Nanobody variants against a putative transcriptional regulator from Pseudomonadota

The target's sequence: MSKPSVPWCSVSATVDVISGKWKPTILYYLKDQPRRFNELRRLTPYITQRMLTLQLRALENDGIISRTVLGQVPPSVEYAITDRGLTLAPLLDQMGDWGEAYVRRSEEGAAREDATAPTSTAGSAAPRS

The starting nanobody, numbered sequentially along its chain: EVQLVESGGGLVQAGESLRLSCAASGSISGIGAMGWYRQPPGKQREGVAAIYRRDYTVYAESVKGRFAISKANAKNTVYLQMNSLRPEDTAVYYCKVNEDLRRYWGQGTQVTVSS

Predicted complex (target, then binder):
């Protein structure tokens, strides 16, 4: 018995549910309103249909979203965040707040480097309200 | 684009109540989450309360039982009822609204609670 066990971590359990490039984005759209599959496709054109389907299935299997068949010709499926999934919404908002601040800090650093070069300024022809 | 207007702030004594409101204007097809944040003097902005789909609400521990968030979807307005106010509740209060991936912040309204 030479292998140490990996300790269970509650943060890792959360990451296992939401991990993946697209799961947080999908949840961001579903936390606000139910969406049909085709609507999600239009909102995430950069995700292949196969990948979107796999991500949605994983979230459904974890009990985070629900899937309802609305029609068969043409097939129409609606996804909605569950009550359990809604408990993730405050966390996702905090992650978004952190990410927004992180990106803004990086852009401000780049802007300061660009702003060291002097530029000529012409007077404005009209004031802005 | 969405614009937010907060109102209802002011100066009150400890133990009194205030009701903040935040109206969202613009062409809005579906506002999702709405919430309130506050920035106490000299401190970082912190979350106070938020309301999500199906009236799922969350509160900071320091305000649970004293503050209540609600919304009027037909008016695109969120409210924060603040009861039993304490001097430590003194802050600029901001509303925040999500529309899809977009995040909007209000200008802030001052709440001052004297002892």
């Amino acid at each position: 018995m030479s292998k140490p066990s990996v300790p269970w971590c509650s943060v890792s359990a959360t990451v296992d549910v939401i991990s993946g490039k697209w799961k947080p984005t999908i949840l961001y759209y579903l936390k606000d309103q139910p969406r049909r599959f085709n609507e999600l496709r239009r909102l995430t054109p950069y995700i292949t249909q196969r990948m979107l389907t796999l991500q949605l299935r994983a979230l459904e299997n974890d009990g985070i979203i629900s899937r309802t068949v609305l029609g068969q010709v043409p097939p129409s499926v609606e996804y909605a965040i569950t009550d359990r999934g809604l408990t993730l919404a405050p966390l996702l908002d905090q992650m978004g707040d952190w990410g927004e601040a992180y990106v803004r800090r990086s852009e401000e650093g780049a802007a300061r480097e660009d702003a060291t070069a002097p530029t000529s300024t012409a007077g404005s022809a009209a004031p802005r309200s | 684009e969405v614009q937010l207007v907060e109102s209802g702030g002011g100066l009150v004594q400890a133990g009194e109540s205030l009701r903040l409101s935040c109206a969202a204007s613009g062409s809005i097809s579906g506002i999702g989450a709405m919430g309130w944040y506050r920035q106490p003097p000299g401190k970082q902005r912190e979350g106070v309360a938020a309301i999500y789909r199906r009236d799922y609400t969350v509160y900071a521990e320091s305000v649970k039982g004293r503050f209540a968030i609600s919304k009027a979807n037909a008016k695109n307005t969120v409210y924060l009822q603040m009861n039993s106010l304490r001097p430590e509740d003194t802050a600029v209060y901001y509303c925040k609204v999500n529309e899809d991936l977009r995040r909007y912040w209000g200008q802030g309204t001052q709440v001052t609670v004297s002892s």

Every structure and every effect on binding described here was computed, and none was measured.

1. We begin in the binder's CDR2, with Tyr52Leu and Arg54Phe. Tyr52 lay against the target's helical Ala89, Pro90 and Asp93, hydrogen-bonding to the aspartate, while Arg54 bonded to the target's Ile81 backbone and paired with Asp83. Here's the takeaway: predicted binding deteriorated sharply. No reliable docking emerged, perhaps because neither greasy replacement could supply those polar bonds.

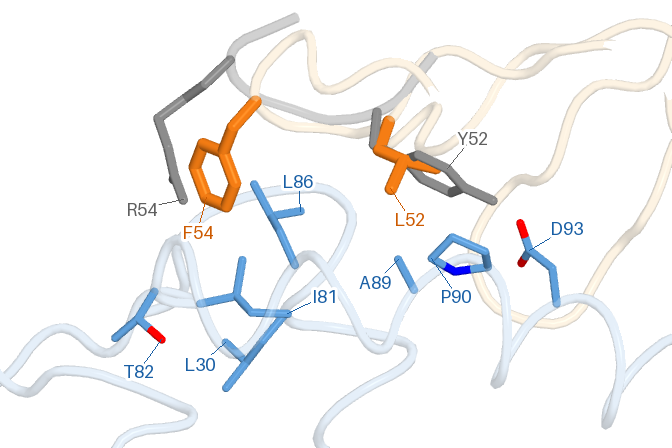
Tyr52Leu and Arg54Phe laid onto the parent's pose near target Ile81, Ala89, Pro90 and Asp93, with old side chains gray, new ones orange and target residues blue. Here and below, any dashes link polar atoms that lie close in one sampled model; some don't hold up in repeat predictions, and the text doesn't count them.

2. Arg54Gln and Tyr56Asn replaced that same arginine and a CDR2 tyrosine resting on the target's Leu86, Thr87 and Pro90. Relative to the parent, this was predicted to be a far poorer binder. Its placement was again uncertain. Losing a charge and an aromatic face together may have been too much.

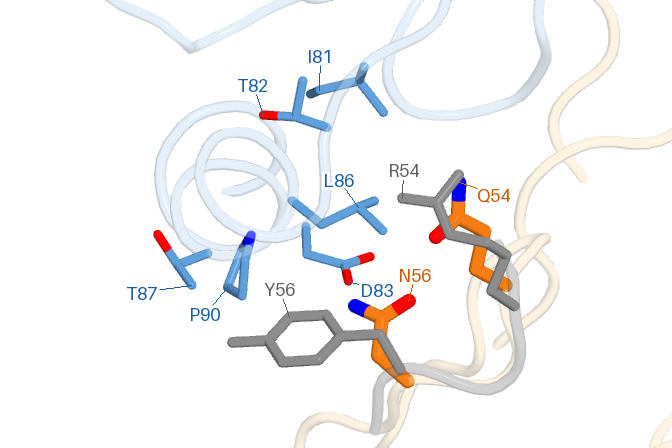
Arg54Gln and Tyr56Asn near target Ile81, Asp83, Leu86 and Pro90.

3. Ala33Ser changed a CDR1 residue that only grazed the target's Lys31, Asp32 and Asp93. With it came Arg53Ser in CDR2, where the arginine lay along target Lys31 to Pro34 and Leu86. Were the binder to take on both, the predicted result would be an improvement in binding, so this became the parent. Ser33 hydrogen-bonded to target Lys31, and Ser53 bonded to that lysine's backbone and touched Asp32. Small hydroxyl groups seemed to suit this polar helix end, though neither change was tried alone.

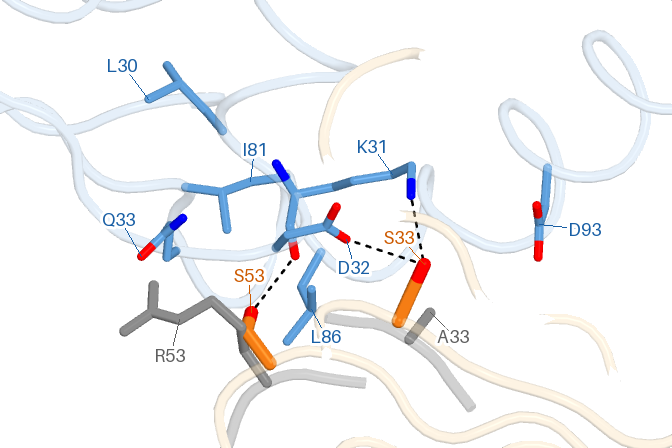
Arg53Ser and Ala33Ser near target Lys31, Asp32 and Gln33.

4. Now take Val58Thr in CDR2 and Asn98Asp in CDR3. The valine touched the target's Pro90, and the asparagine hydrogen-bonded to its Asp93. The takeaway for this pair: predicted binding improved, and both changes were carried forward. Thr58 still met Pro90, while Asp98 formed a salt bridge with target Lys31 and both touched and hydrogen-bonded to target Tyr28. That bridge may have outweighed repulsion from the target's nearby Asp32 and Asp93, although the threonine could also have helped. The binder's Tyr52 gained contact with Lys31, and its Tyr56 let go of Thr87 and Pro90.

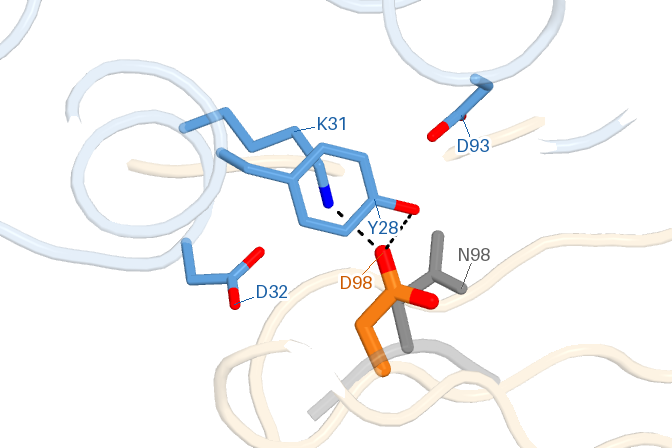
Asn98Asp among target Tyr28, Lys31, Asp32 and Asp93.

5. Tyr56Met came with Arg103Trp. Tyr56 now touched just the target's Leu86. Arg103, in CDR3, formed salt bridges with target Asp97 and Glu100 and hydrogen bonds to Tyr28 and the backbone of Asp93 and Gly96. Against the parent, the variant was modelled as a much poorer binder. The pose shifted, with Met56 on target Leu86 and Pro90, and Trp103 keeping only its packing against Tyr28. A neutral ring was probably a poor partner for that acidic helix face.

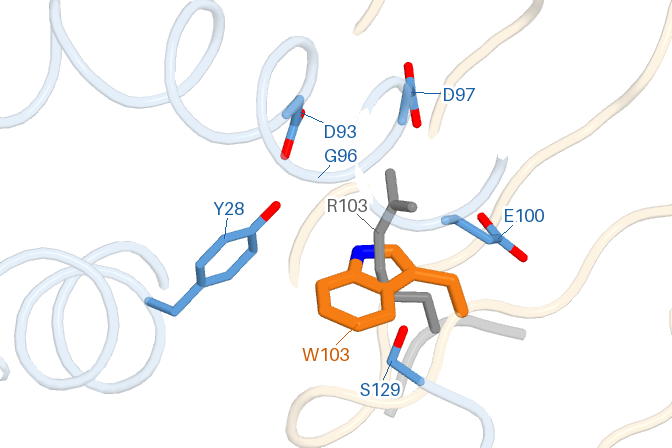
Arg103Trp near target Tyr28, Asp93, Asp97 and Glu100.

6. Asp100Ile and Arg103Lys altered that arginine and a CDR3 aspartate that touched the target's Tyr29 and paired with its Arg35. Adopting them would be expected to bring a large loss of binding. Ile100 nestled against target Thr25, Tyr28 and Tyr29 but gave up the salt bridge. Lys103 still paired with target Asp97 and Glu100, yet lacked arginine's hydrogen bonds. Either loss could have been responsible.

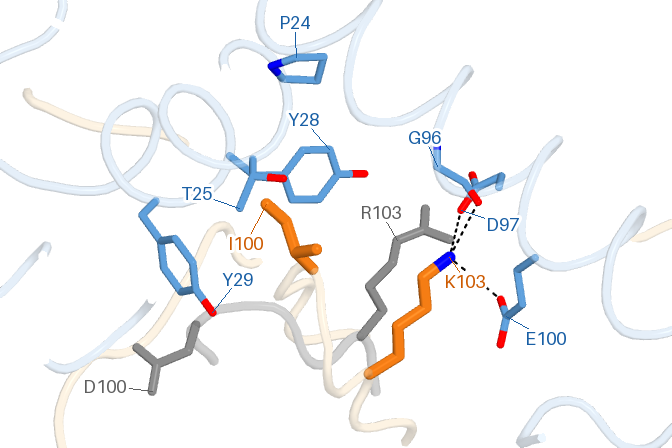
Arg103Lys and Asp100Ile near target Thr25, Tyr28, Tyr29, Asp97 and Glu100.

7. Arg103Leu changed only the arginine, with its network running from the target's Tyr28 to Glu100. The takeaway here: computed binding fell steeply. Leucine merely brushed those residues, and the binder's Leu101 lost target Thr25. With no other change to blame, we can infer that the arginine's charged, hydrogen-bonding tip anchored this region.

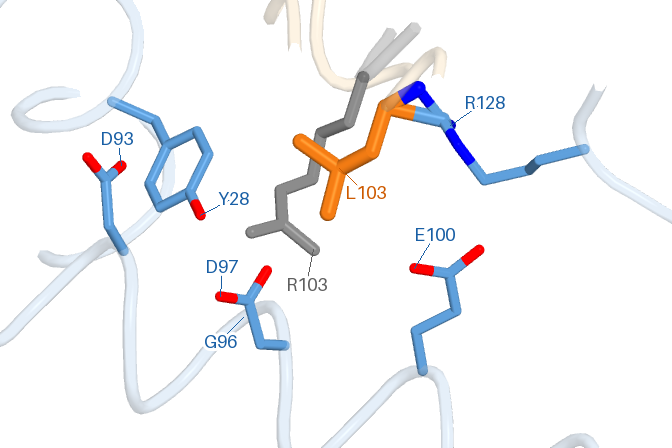
Arg103Leu near target Tyr28, Gly96, Asp97 and Glu100.

8. Consider Ser53Asn with Tyr56Asn. Ser53 by now shared a backbone-to-backbone hydrogen bond with the target's Lys31, and Tyr56 leaned on Leu86. Compared with the parent, the pair made a poorer binder in the prediction. Asn56 still reached Leu86, but Asn53 touched target Asp32 without the backbone bond, and the binder's Tyr52 lost Lys31. The larger residue at 53 may have disturbed a close fit.

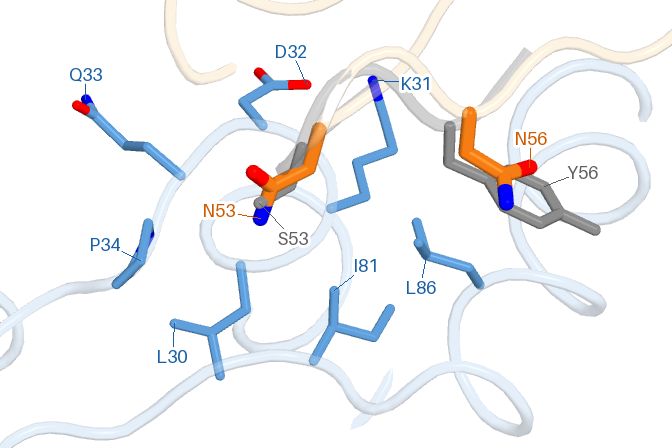
Ser53Asn and Tyr56Asn near target Lys31, Asp32 and Leu86.

9. Asp55Gly replaced a CDR2 residue that had no lasting contact with the target. Were the binder to take it on, predicted binding would stay about the same. Glycine made no lasting contact either, which presumably explains the indifference, and the parent was kept.

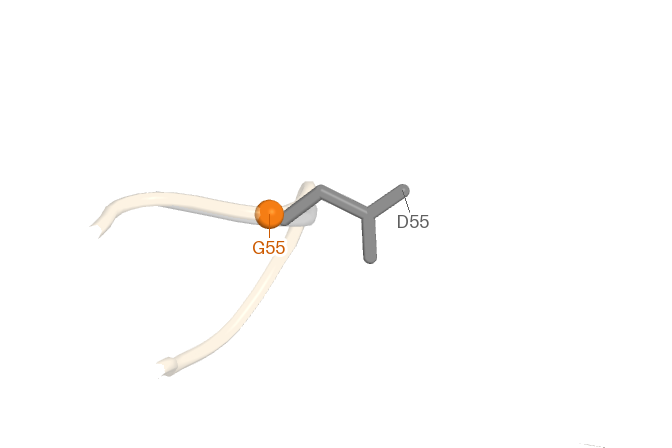
Asp55Gly, with no target residue close enough to be drawn.

10. Tyr56Phe and Arg103Ile revisited the tyrosine on the target's Leu86 and the arginine on its Asp97 and Glu100. Our takeaway: predicted binding deteriorated badly. Phe56 held Leu86 and added Thr87, but Ile103 only skimmed target Tyr28 and the C-terminal tail. The binder's Lys96 also lost its bridge to target Asp93, and Asp98 its hydrogen bond to Tyr28. Given variant 7, the missing arginine was the likelier cause.

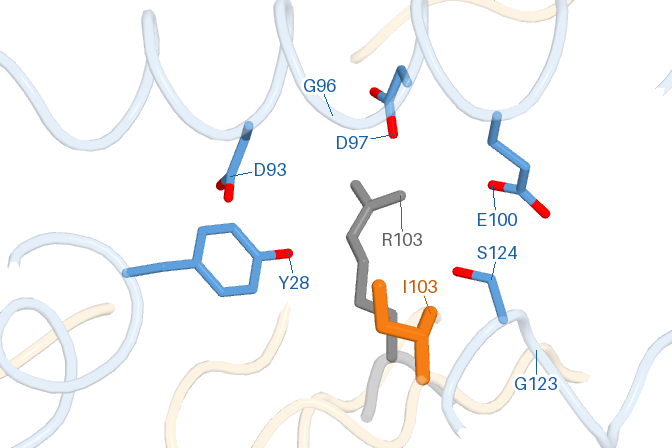
Arg103Ile near target Tyr28, Asp93, Asp97 and Glu100.

11. Tyr52Leu returned on its own, replacing a ring that contacted the target's Lys31, Ala89, Pro90 and Asp93 and hydrogen-bonded to the aspartate. Relative to the parent, it gave a poorer predicted binder. Leucine touched only target Leu86 and Ala89. The binder's Tyr37 picked up a hydrogen bond to Asp93, but this apparently could not make up for the tyrosine's reach and hydroxyl at 52.

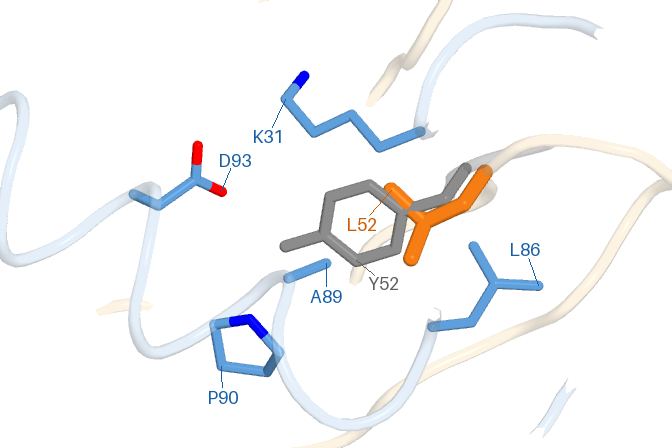
Tyr52Leu near target Lys31, Leu86, Ala89, Pro90 and Asp93.

12. Ile28Thr changed a CDR1 residue with no persistent hold on the target. If the binder took it on, the computed result would be better binding, and so it joined the parent. The threonine made no persistent contact either, although the binder's Ser53 regained its touch on target Asp32. The contacts did not really explain this gain.

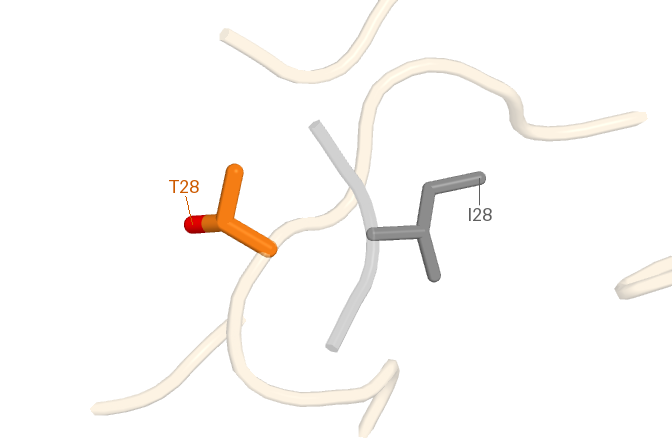
Ile28Thr, with no target residue near enough to be shown.

13. Tyr52Asp and Arg103Ser replaced the ring over the target's Pro90 and Asp93 and the arginine paired with its Asp97 and Glu100. Here's the takeaway: predicted binding worsened greatly. No trustworthy arrangement of the complex was found. Positions already shown to be sensitive were lost together, and Asp52 may also have been repelled by target Asp93.

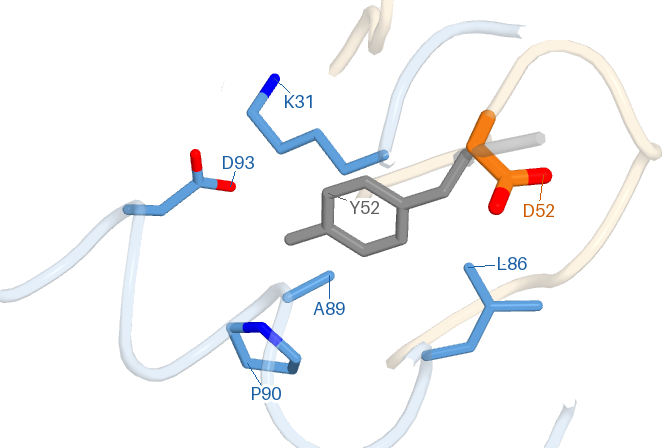
Tyr52Asp laid onto the parent's pose near target Lys31, Pro90 and Asp93.

14. Ser53Asn came back with Leu101Tyr. The serine met the target's Lys31 backbone and Asp32, while the CDR3 leucine sat against target Thr25, Tyr28 and Tyr29. Beside the parent, this was predicted to be a far weaker binder. Asn53 again lacked the backbone bond, and Tyr101 touched only Tyr29. Extra bulk may have spoiled either fit, despite a new hydrogen bond from the binder's Trp105 to target Glu100.

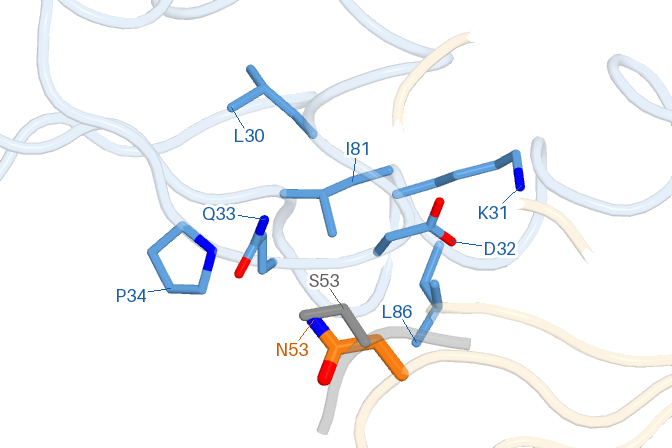
Ser53Asn near target Lys31, Asp32, Gln33 and Pro34.

15. Ser33Lys and Tyr56Trp replaced the serine hydrogen-bonded to the target's Lys31 and Asp32 and the tyrosine on its Leu86. Were the binder to accept them, we would expect a loss of binding. Lys33 kept the backbone bond to Asp32 and paired with target Asp93, while Trp56 spread across Leu86, Thr87 and Pro90. However, the serine's side-chain bonds vanished, and the binder's Tyr52 and Thr58 lost Lys31 and Pro90 respectively. The larger residues may have crowded their neighbors.

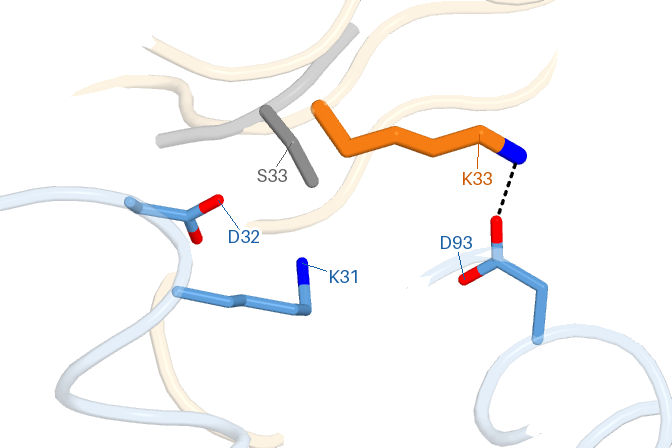
Ser33Lys near target Lys31, Asp32 and Asp93.

The best design was therefore variant 12, carrying Ile28Thr, Ala33Ser, Arg53Ser, Val58Thr and Asn98Asp. It was predicted to bind far better than the starting nanobody, with a confidently modelled interface.

Its sequence: EVQLVESGGGLVQAGESLRLSCAASGSTSGIGSMGWYRQPPGKQREGVAAIYSRDYTTYAESVKGRFAISKANAKNTVYLQMNSLRPEDTAVYYCKVDEDLRRYWGQGTQVTVSS

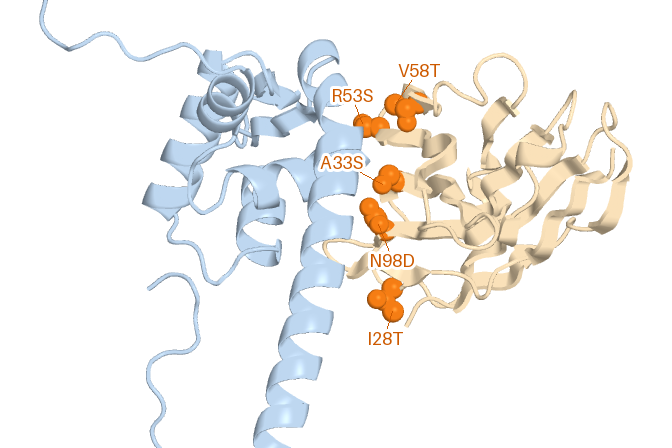
The final complex, with the target pale blue, the binder pale orange and side chains that differ from the start as orange spheres.

So what does this target want? The predictions most clearly favor arginine at binder position 103, facing the target's acidic Asp97 and Glu100, and tyrosine at 52, covering Pro90 and bonding to Asp93. The binder's Lys96 and framework Tyr37 add polar contacts along the same helix.

On evidence from paired changes, they also favor small serines at 33 and 53 beside target Lys31 and Asp32, aspartate at 98 opposite Lys31, and threonine at 58 on Pro90. They support keeping the binder's Arg54 opposite target Asp83, its Asp100 opposite Arg35, its Tyr56 on Leu86, and its Leu101 against Thr25, Tyr28 and Tyr29. Threonine at binder position 28 is favored for unclear reasons, while glycine at 55 made little difference.

The predictions argue against trading charged or hydrogen-bonding anchors for hydrophobic side chains, and against enlarging the serines, even when the replacement makes new contacts of its own.